Editing a minibinder against Arabidopsis mRNA-decapping enzyme subunit 2

The binder covered a largely hydrophobic surface of strands and neighbouring loops on the Nudix hydrolase domain of mRNA-decapping enzyme subunit 2 from Arabidopsis thaliana. Nothing was tested at the bench: all structures and effects on binding were computed.

Target sequence: CRVPVTGAIILDETYERCLLVKGWKGSSWSFPRGKKSKDEEDHACAIREVLEETGFDVSKLLKREEYIEFVFRQQRVRLYIVAGVTEDTVFAPLTKKEISEITWHRLDHLQPASNEVITHGVSGLKLYM

Starting binder: MSSRERALIRIFAFIAANNLEILDEIIDALRERARRSKSPLVRRLLPFLEREREEMRERERRQ

Folding the sequences together gives this model.
């Protein structure tokens, strides 16, 4: 049983773009996310991982009841929906060793073949609102 | 359809594109919503998702 992962889908004020992050070596664009520590709650992990990877504190915008959850490679992944983040927000990872780029991507330009999640399959996808 | 709902549908499609069981569930939900809703976005996205499903089925047949 793999350690659960949590993170966030960060959306701009118009719901046209989402924030994606990219690592250094051969990595794909992905939502900011990371593994939970023992005894860490899902929402707390999402806030911590997003802060570490983007420098942005989503705690004031994150709603504990609004998330997408699925299983990927036998690992539970939960992504909280965080809307209303302005495009001119300055992002910088606290731990630059893992994240090389942080960029807004248009939702209508997202391409399925460029995401590792898509190539390896997903199960149990549900929306909680 | 609200902008929020449109964004979520696009994100769902992005996440689910290579999992037929999930894509089937999303398509079924959108068909049911299309019967009750006059939203143009739901009706525009449904054929797109159905094409993605057929493409995935074709890839599985060839393997």

The binder had 63 residues and three helices, the first of which supplied most of the initial contacts. Each variant was built from, and compared with, the best design so far, called the incumbent. Residues belong to the binder unless identified as the target's.

1. The first variant combined F12Y and A17G. F12, in helix 1, had rested against target I68, L125 and L127, and A17, in the following loop, against target P112. The modelled interaction got stronger, and the variant became the incumbent. Y12 kept only target I68 and G17 merely grazed target P112, but the binder repositioned, letting R33 hydrogen-bond to the backbone of target Y67. That repositioning may have mattered more than either side chain's own contacts.

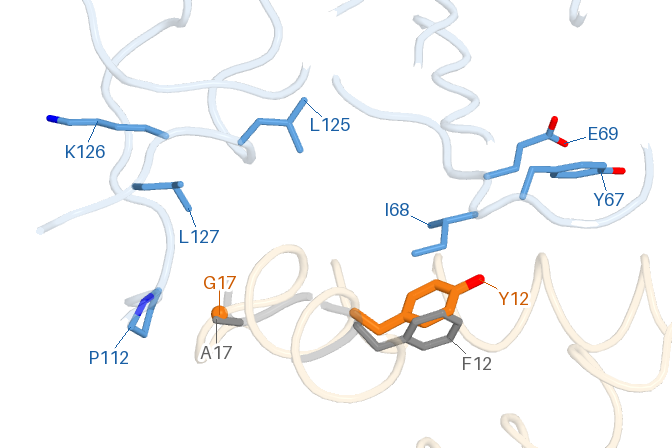
F12Y and A17G near target I68, P112, L125 and L127, with old side chains gray, new ones orange and target residues blue. Here and below, any dashes link polar atoms that lie close in one sampled model; the text goes by what most predictions agree on, which may be fewer bonds.

2. E25L replaced a helix 2 glutamate that had brushed target V71. The variant underperformed in silico and was dropped. Leucine found no lasting partner, and as the binder moved, R33 lost its hydrogen bonds to the target backbone and L8 left target I81. New contacts by R10 and N18 apparently did not compensate.

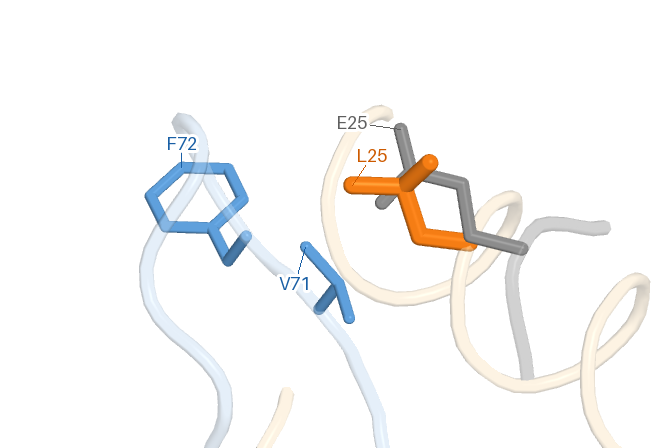
E25L beside target V71 and F72.

3. E25S put serine in place of the same glutamate near target V71. This variant outperformed the incumbent in silico and succeeded it. S25 hydrogen-bonded to the backbone of target V71, while R10 reached target D108 and I15 reached target I68. A short polar side chain probably suited this strand because it could approach the backbone closely and bond to it, which leucine's side chain could not.

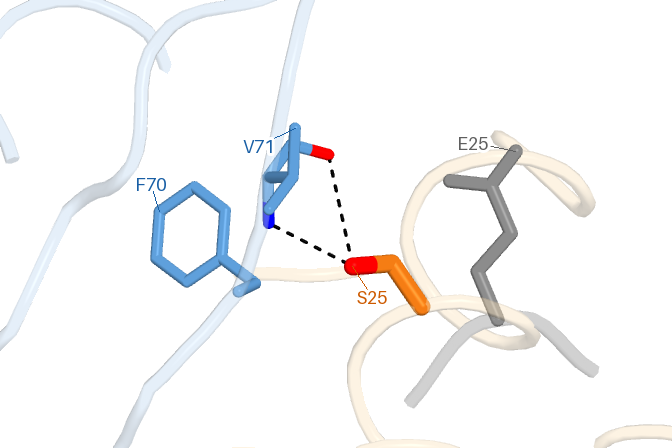
E25S beside target F70 and V71.

4. Y12W and G17F enlarged the residues that lay against target I68 and close to target P112 and A113, respectively. The modelled interaction got weaker, so neither was kept. W12 still touched only target I68, whereas F17 spread over target P112, V117, I118 and V122. The added contacts did not explain the loss; crowding or loss of glycine's backbone flexibility might have.

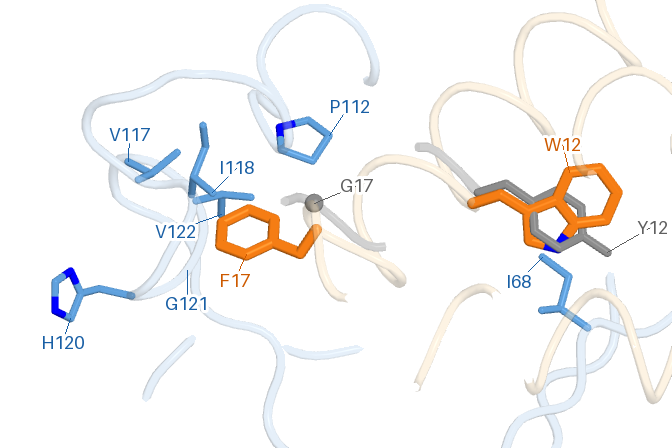
Y12W and G17F among target I68, P112, V117, I118 and V122.

5. A7I, A16N, A29L and R33N came together. A7 had touched target Y15, A16 had no regular partner, A29 had skimmed target E69, and R33 had bonded to the backbone of target E65 and Y67. The variant underperformed severely in silico and was discarded. It could not be placed reliably on the target, leaving no contacts to interpret. Asparagine's poor helix propensity may have contributed.

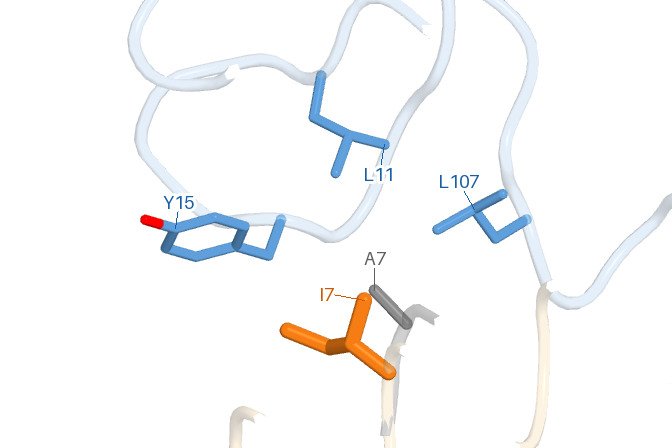
A7I near target L11, Y15 and L107.

6. F14Y was paired with R33Q. F14 had sat among target F31, L110, Q111 and L125, while R33 held the backbone of target E65 and Y67. With a stronger modelled interaction, the pair was carried forward. Y14 retained target F31, L110 and Q111, Q33 kept the bond to target Y67, and A29 settled against target E69. Tyrosine plausibly suited a site that mixed nonpolar side chains with glutamine, although neither edit was isolated.

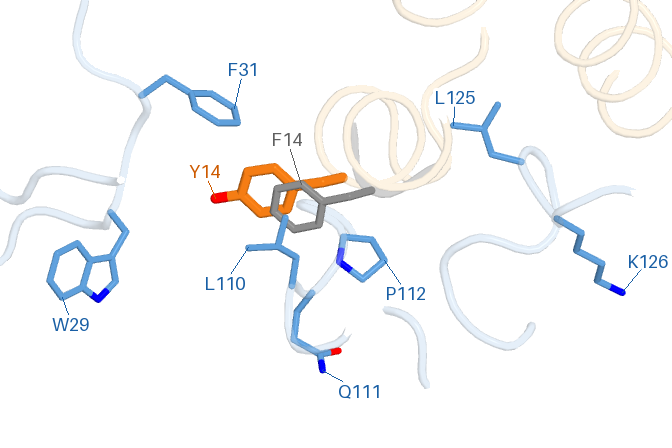
F14Y among target F31, L110, Q111 and L125.

7. R36F changed a residue at the fringe of target Y67, and E52D shortened a helix 3 residue with no regular target partner. In silico the variant matched the incumbent, which stayed. Neither new side chain engaged the target, presumably explaining the small effect.

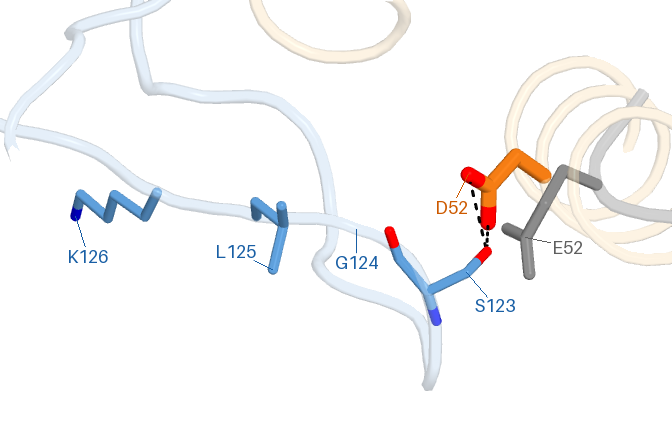
E52D with target S123, G124, L125 and K126.

8. A7E altered the alanine against target Y15, and R53F an arginine outside the interface. The modelled interaction was essentially unchanged, and the edits were set aside. E7 touched target Y15 and L107, F53 stayed unengaged, and S39 gained a hydrogen bond to target E66. However, both I11 and Y14 left target F31, so gains and losses may have cancelled.

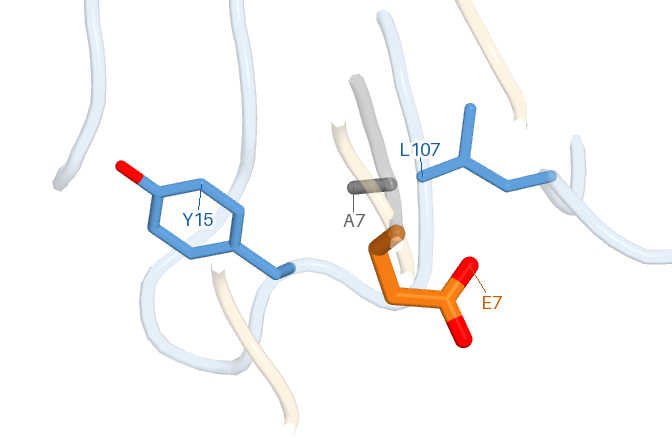
A7E beside target Y15 and L107.

9. L8W and R51L replaced a leucine touching target I81 and an arginine without a lasting partner. The result was a tie in silico, and the incumbent remained. W8 extended across target E66, Y67, I68 and I81, while I11 traded target F31 for target I68. The site evidently had room for a large ring, but the wider coverage brought no net gain.

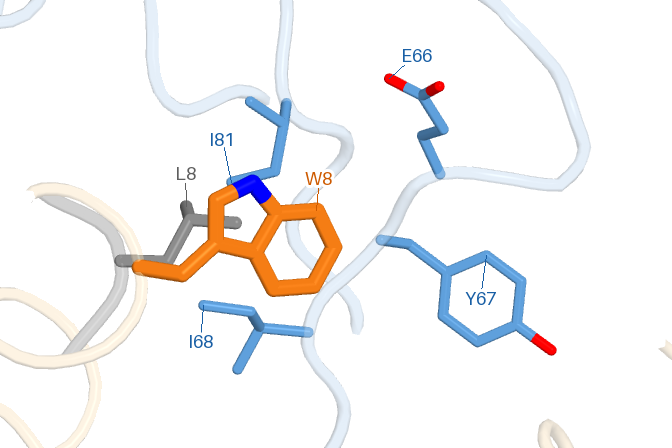
L8W against target E66, Y67, I68 and I81.

10. The next edits were A13S, I15V, S25K and E52R. A13 had grazed target P112, I15 had touched target F70, S25 had lain against target F70 and bonded to the backbone of target V71, and E52 had been free. The modelled interaction got much weaker, and the variant was rejected. V15 still reached target F70, but K25 lost the hydrogen bond, and I26, Y14 and A29 left target F70, F31 and E69, respectively. Lysine was a plausible culprit, since glutamate and leucine had also fared worse than serine there, but the other edits could have contributed.

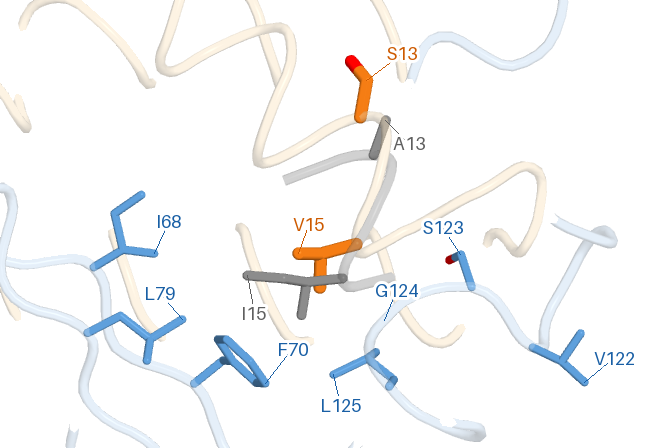
I15V and A13S near target I68, F70, L79 and V122.

11. R10I and I26L changed an arginine lying against target L107 and D108 and an isoleucine against target F70. The variant outperformed in silico and became the incumbent. I10 kept target L107 but released target D108, L26 stayed on target F70, and I11 moved from target F31 to target I68. Isoleucine may have complemented the target leucine better, or L26 may have steadied helix 2.

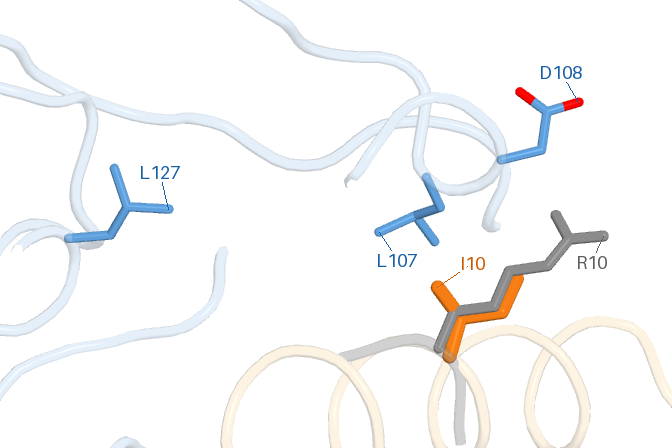
R10I near target L107, D108 and L127.

12. Y12I, Y14F, N18L and R36Y were introduced together. Y12 had touched target I68; Y14, target F31, L110 and Q111. N18 had brushed target S114, and R36 had hydrogen-bonded to target Y67. A weaker modelled interaction left the incumbent in place. I12 kept its partner, F14 exchanged target F31 for target P112, and L18 only skimmed target A113. Both Y36 and Q33 lacked the earlier bonds to target Y67, so a loosened hold on that strand may have been part of the cost.

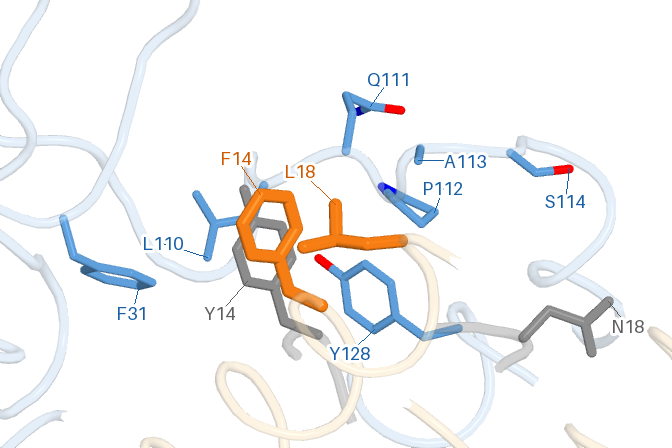
Y14F and N18L near target F31, L110, Q111, P112, A113 and S114.

13. I11L reshaped the residue nestled among target I9, I68 and L107. It performed comparably in silico and was not adopted. L11 touched target I9, F31 and L107, while I15 took over target I68. This hydrophobic patch seemed to accept either isomer.

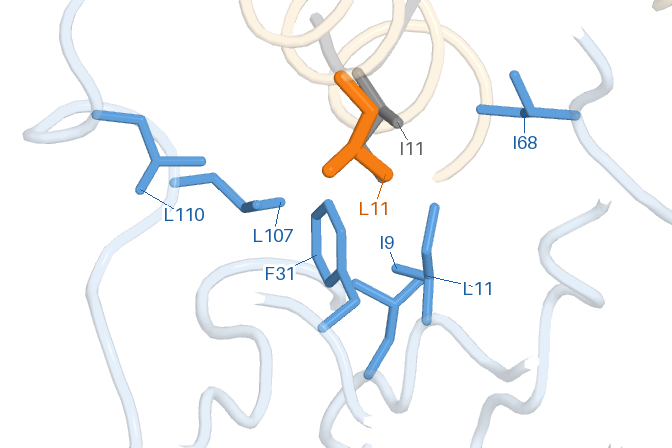
I11L among target I9, F31, I68 and L107.

14. Y14I removed the ring beside target F31, L110 and Q111, and I22Y added one beside target F70 and F72. The modelled interaction weakened sharply, and the pair was discarded. I14 touched target L110, P112 and L127 but not target F31 or Q111, and Y22 kept only target F72. Each edit thus gave up a target phenylalanine, and either loss could have been damaging.

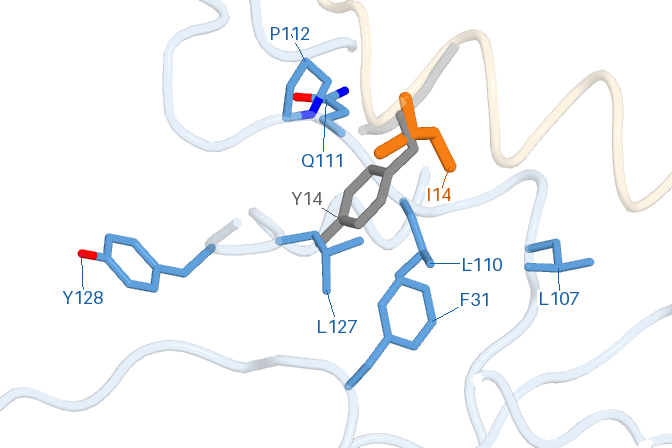
Y14I near target F31, L110, Q111, P112 and L127.

15. S3R, at a residue touching target Y15, accompanied I11L in the patch of target I9, I68 and L107. The modelled interaction held level, so the incumbent stood. R3 stayed against target Y15 and L11 behaved as in variant 13, suggesting that the longer side chain at position 3 added little.

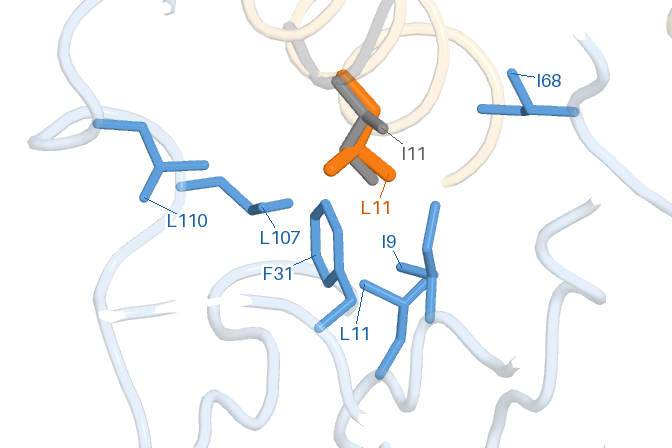
I11L with target I9, L11, F31, I68 and L107.

16. A13G and R59A trimmed two residues that made no lasting contact with the target. The variant ran even in silico and was not retained. Both positions remained outside the interface, which probably made them tolerant.

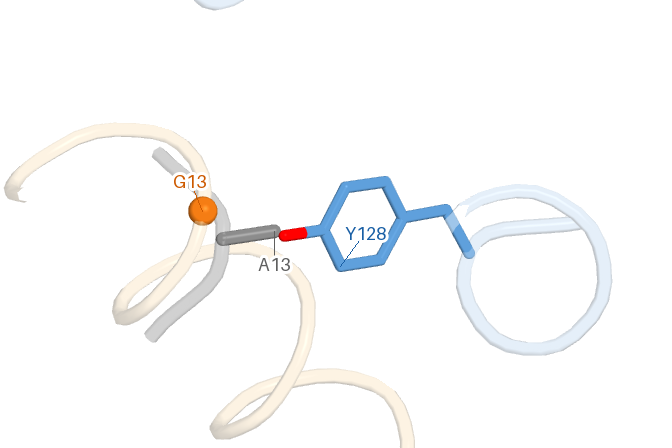
A13G with target Y128.

17. R6L, Y12H, Y14H and E21R were combined. R6 had grazed target D108, and E21 target V71, R73 and Q74; Y12 had touched target I68, and Y14 target F31, L110 and Q111. The variant underperformed badly in silico and was dropped. No dependable binding arrangement emerged. The more polar histidines may have suited the hydrophobic surface poorly, or R21 may have been repelled by target R73.

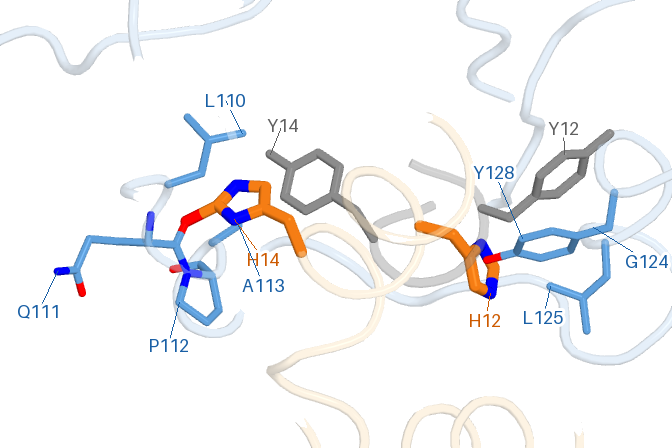
Y14H and Y12H near target L110, Q111, P112 and L125.

18. S3R and I11L returned with L30V and P47A. S3 had touched target Y15, and I11 target I9, I68 and L107; L30 and P47 had no regular partners. The modelled interaction got stronger, and all four edits were kept. R3 remained on target Y15, L11 touched target I9, L11, F31 and L107, and I15 gained target I68, although Q33 lost its backbone bond and A29 left target E69. Because S3R and I11L had been neutral together, the gain probably required L30V, P47A or both. Neither engaged the target, so they may have acted through the fold, perhaps by relieving helix 3 of a proline.

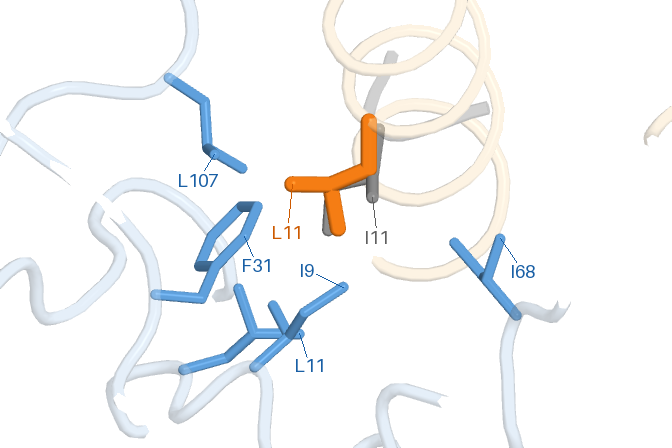
I11L surrounded by target I9, L11, F31, I68 and L107.

19. E52R and M56T altered two helix 3 residues without regular target partners. The modelled interaction changed little, and the incumbent was retained. The binder moved, but neither new residue took hold of the target, consistent with the neutral result.

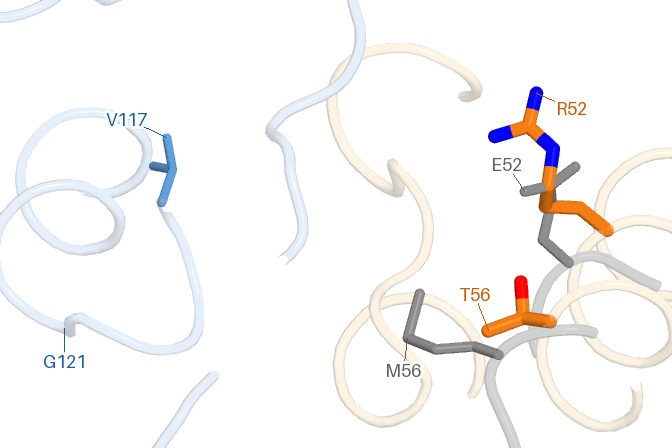
E52R and M56T with target V117 and G121.

Variant 18 was the best design overall. It far outperformed the starting binder in silico, and its interface was predicted with confidence.

Final binder: MSRRERALIILYAYIAGNNLEILDSLIDAVREQARRSKSPLVRRLLAFLEREREEMRERERRQ

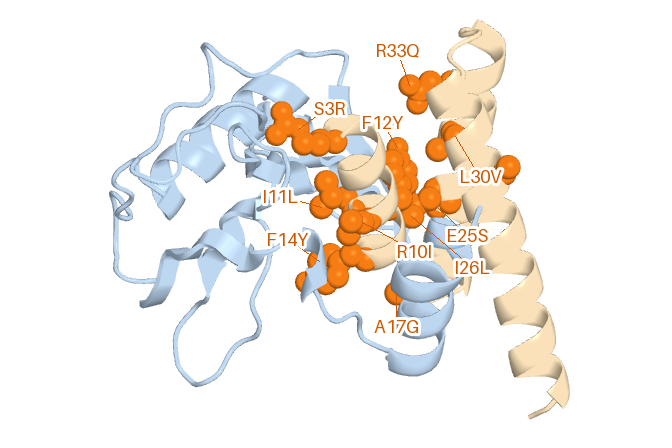
The final complex, with the target pale blue, the binder pale orange and side chains that differ from the start as orange spheres.

The predictions favored a hydrophobic face on helix 1: leucine or isoleucine at 11 against target I9 and L107, with I10 beside target L107, L8 on target I81, and I15 across target F31, I68 and F70. The best designs had tyrosine at 12 against target I68 and at 14 among target F31, L110 and Q111, followed by glycine at 17, although none of these was tested alone. R4, never edited, formed a salt bridge with target E66.

On helix 2, the clearest preference was for a small hydrogen-bonding residue, serine, at 25 beside the backbone of target V71. Aliphatic I22 and L26 covered target F70, and E21 bonded to the backbone of target R73.

The predictions argued against larger side chains at 25 and, less certainly because edits were combined, against replacing the tyrosines or adding rings at 17 and 22. Extra bulk at 8 and edits to the later part of helix 3 offered no computed benefit, whereas the set containing V30 and A47 suggested that residues outside the interface could still matter.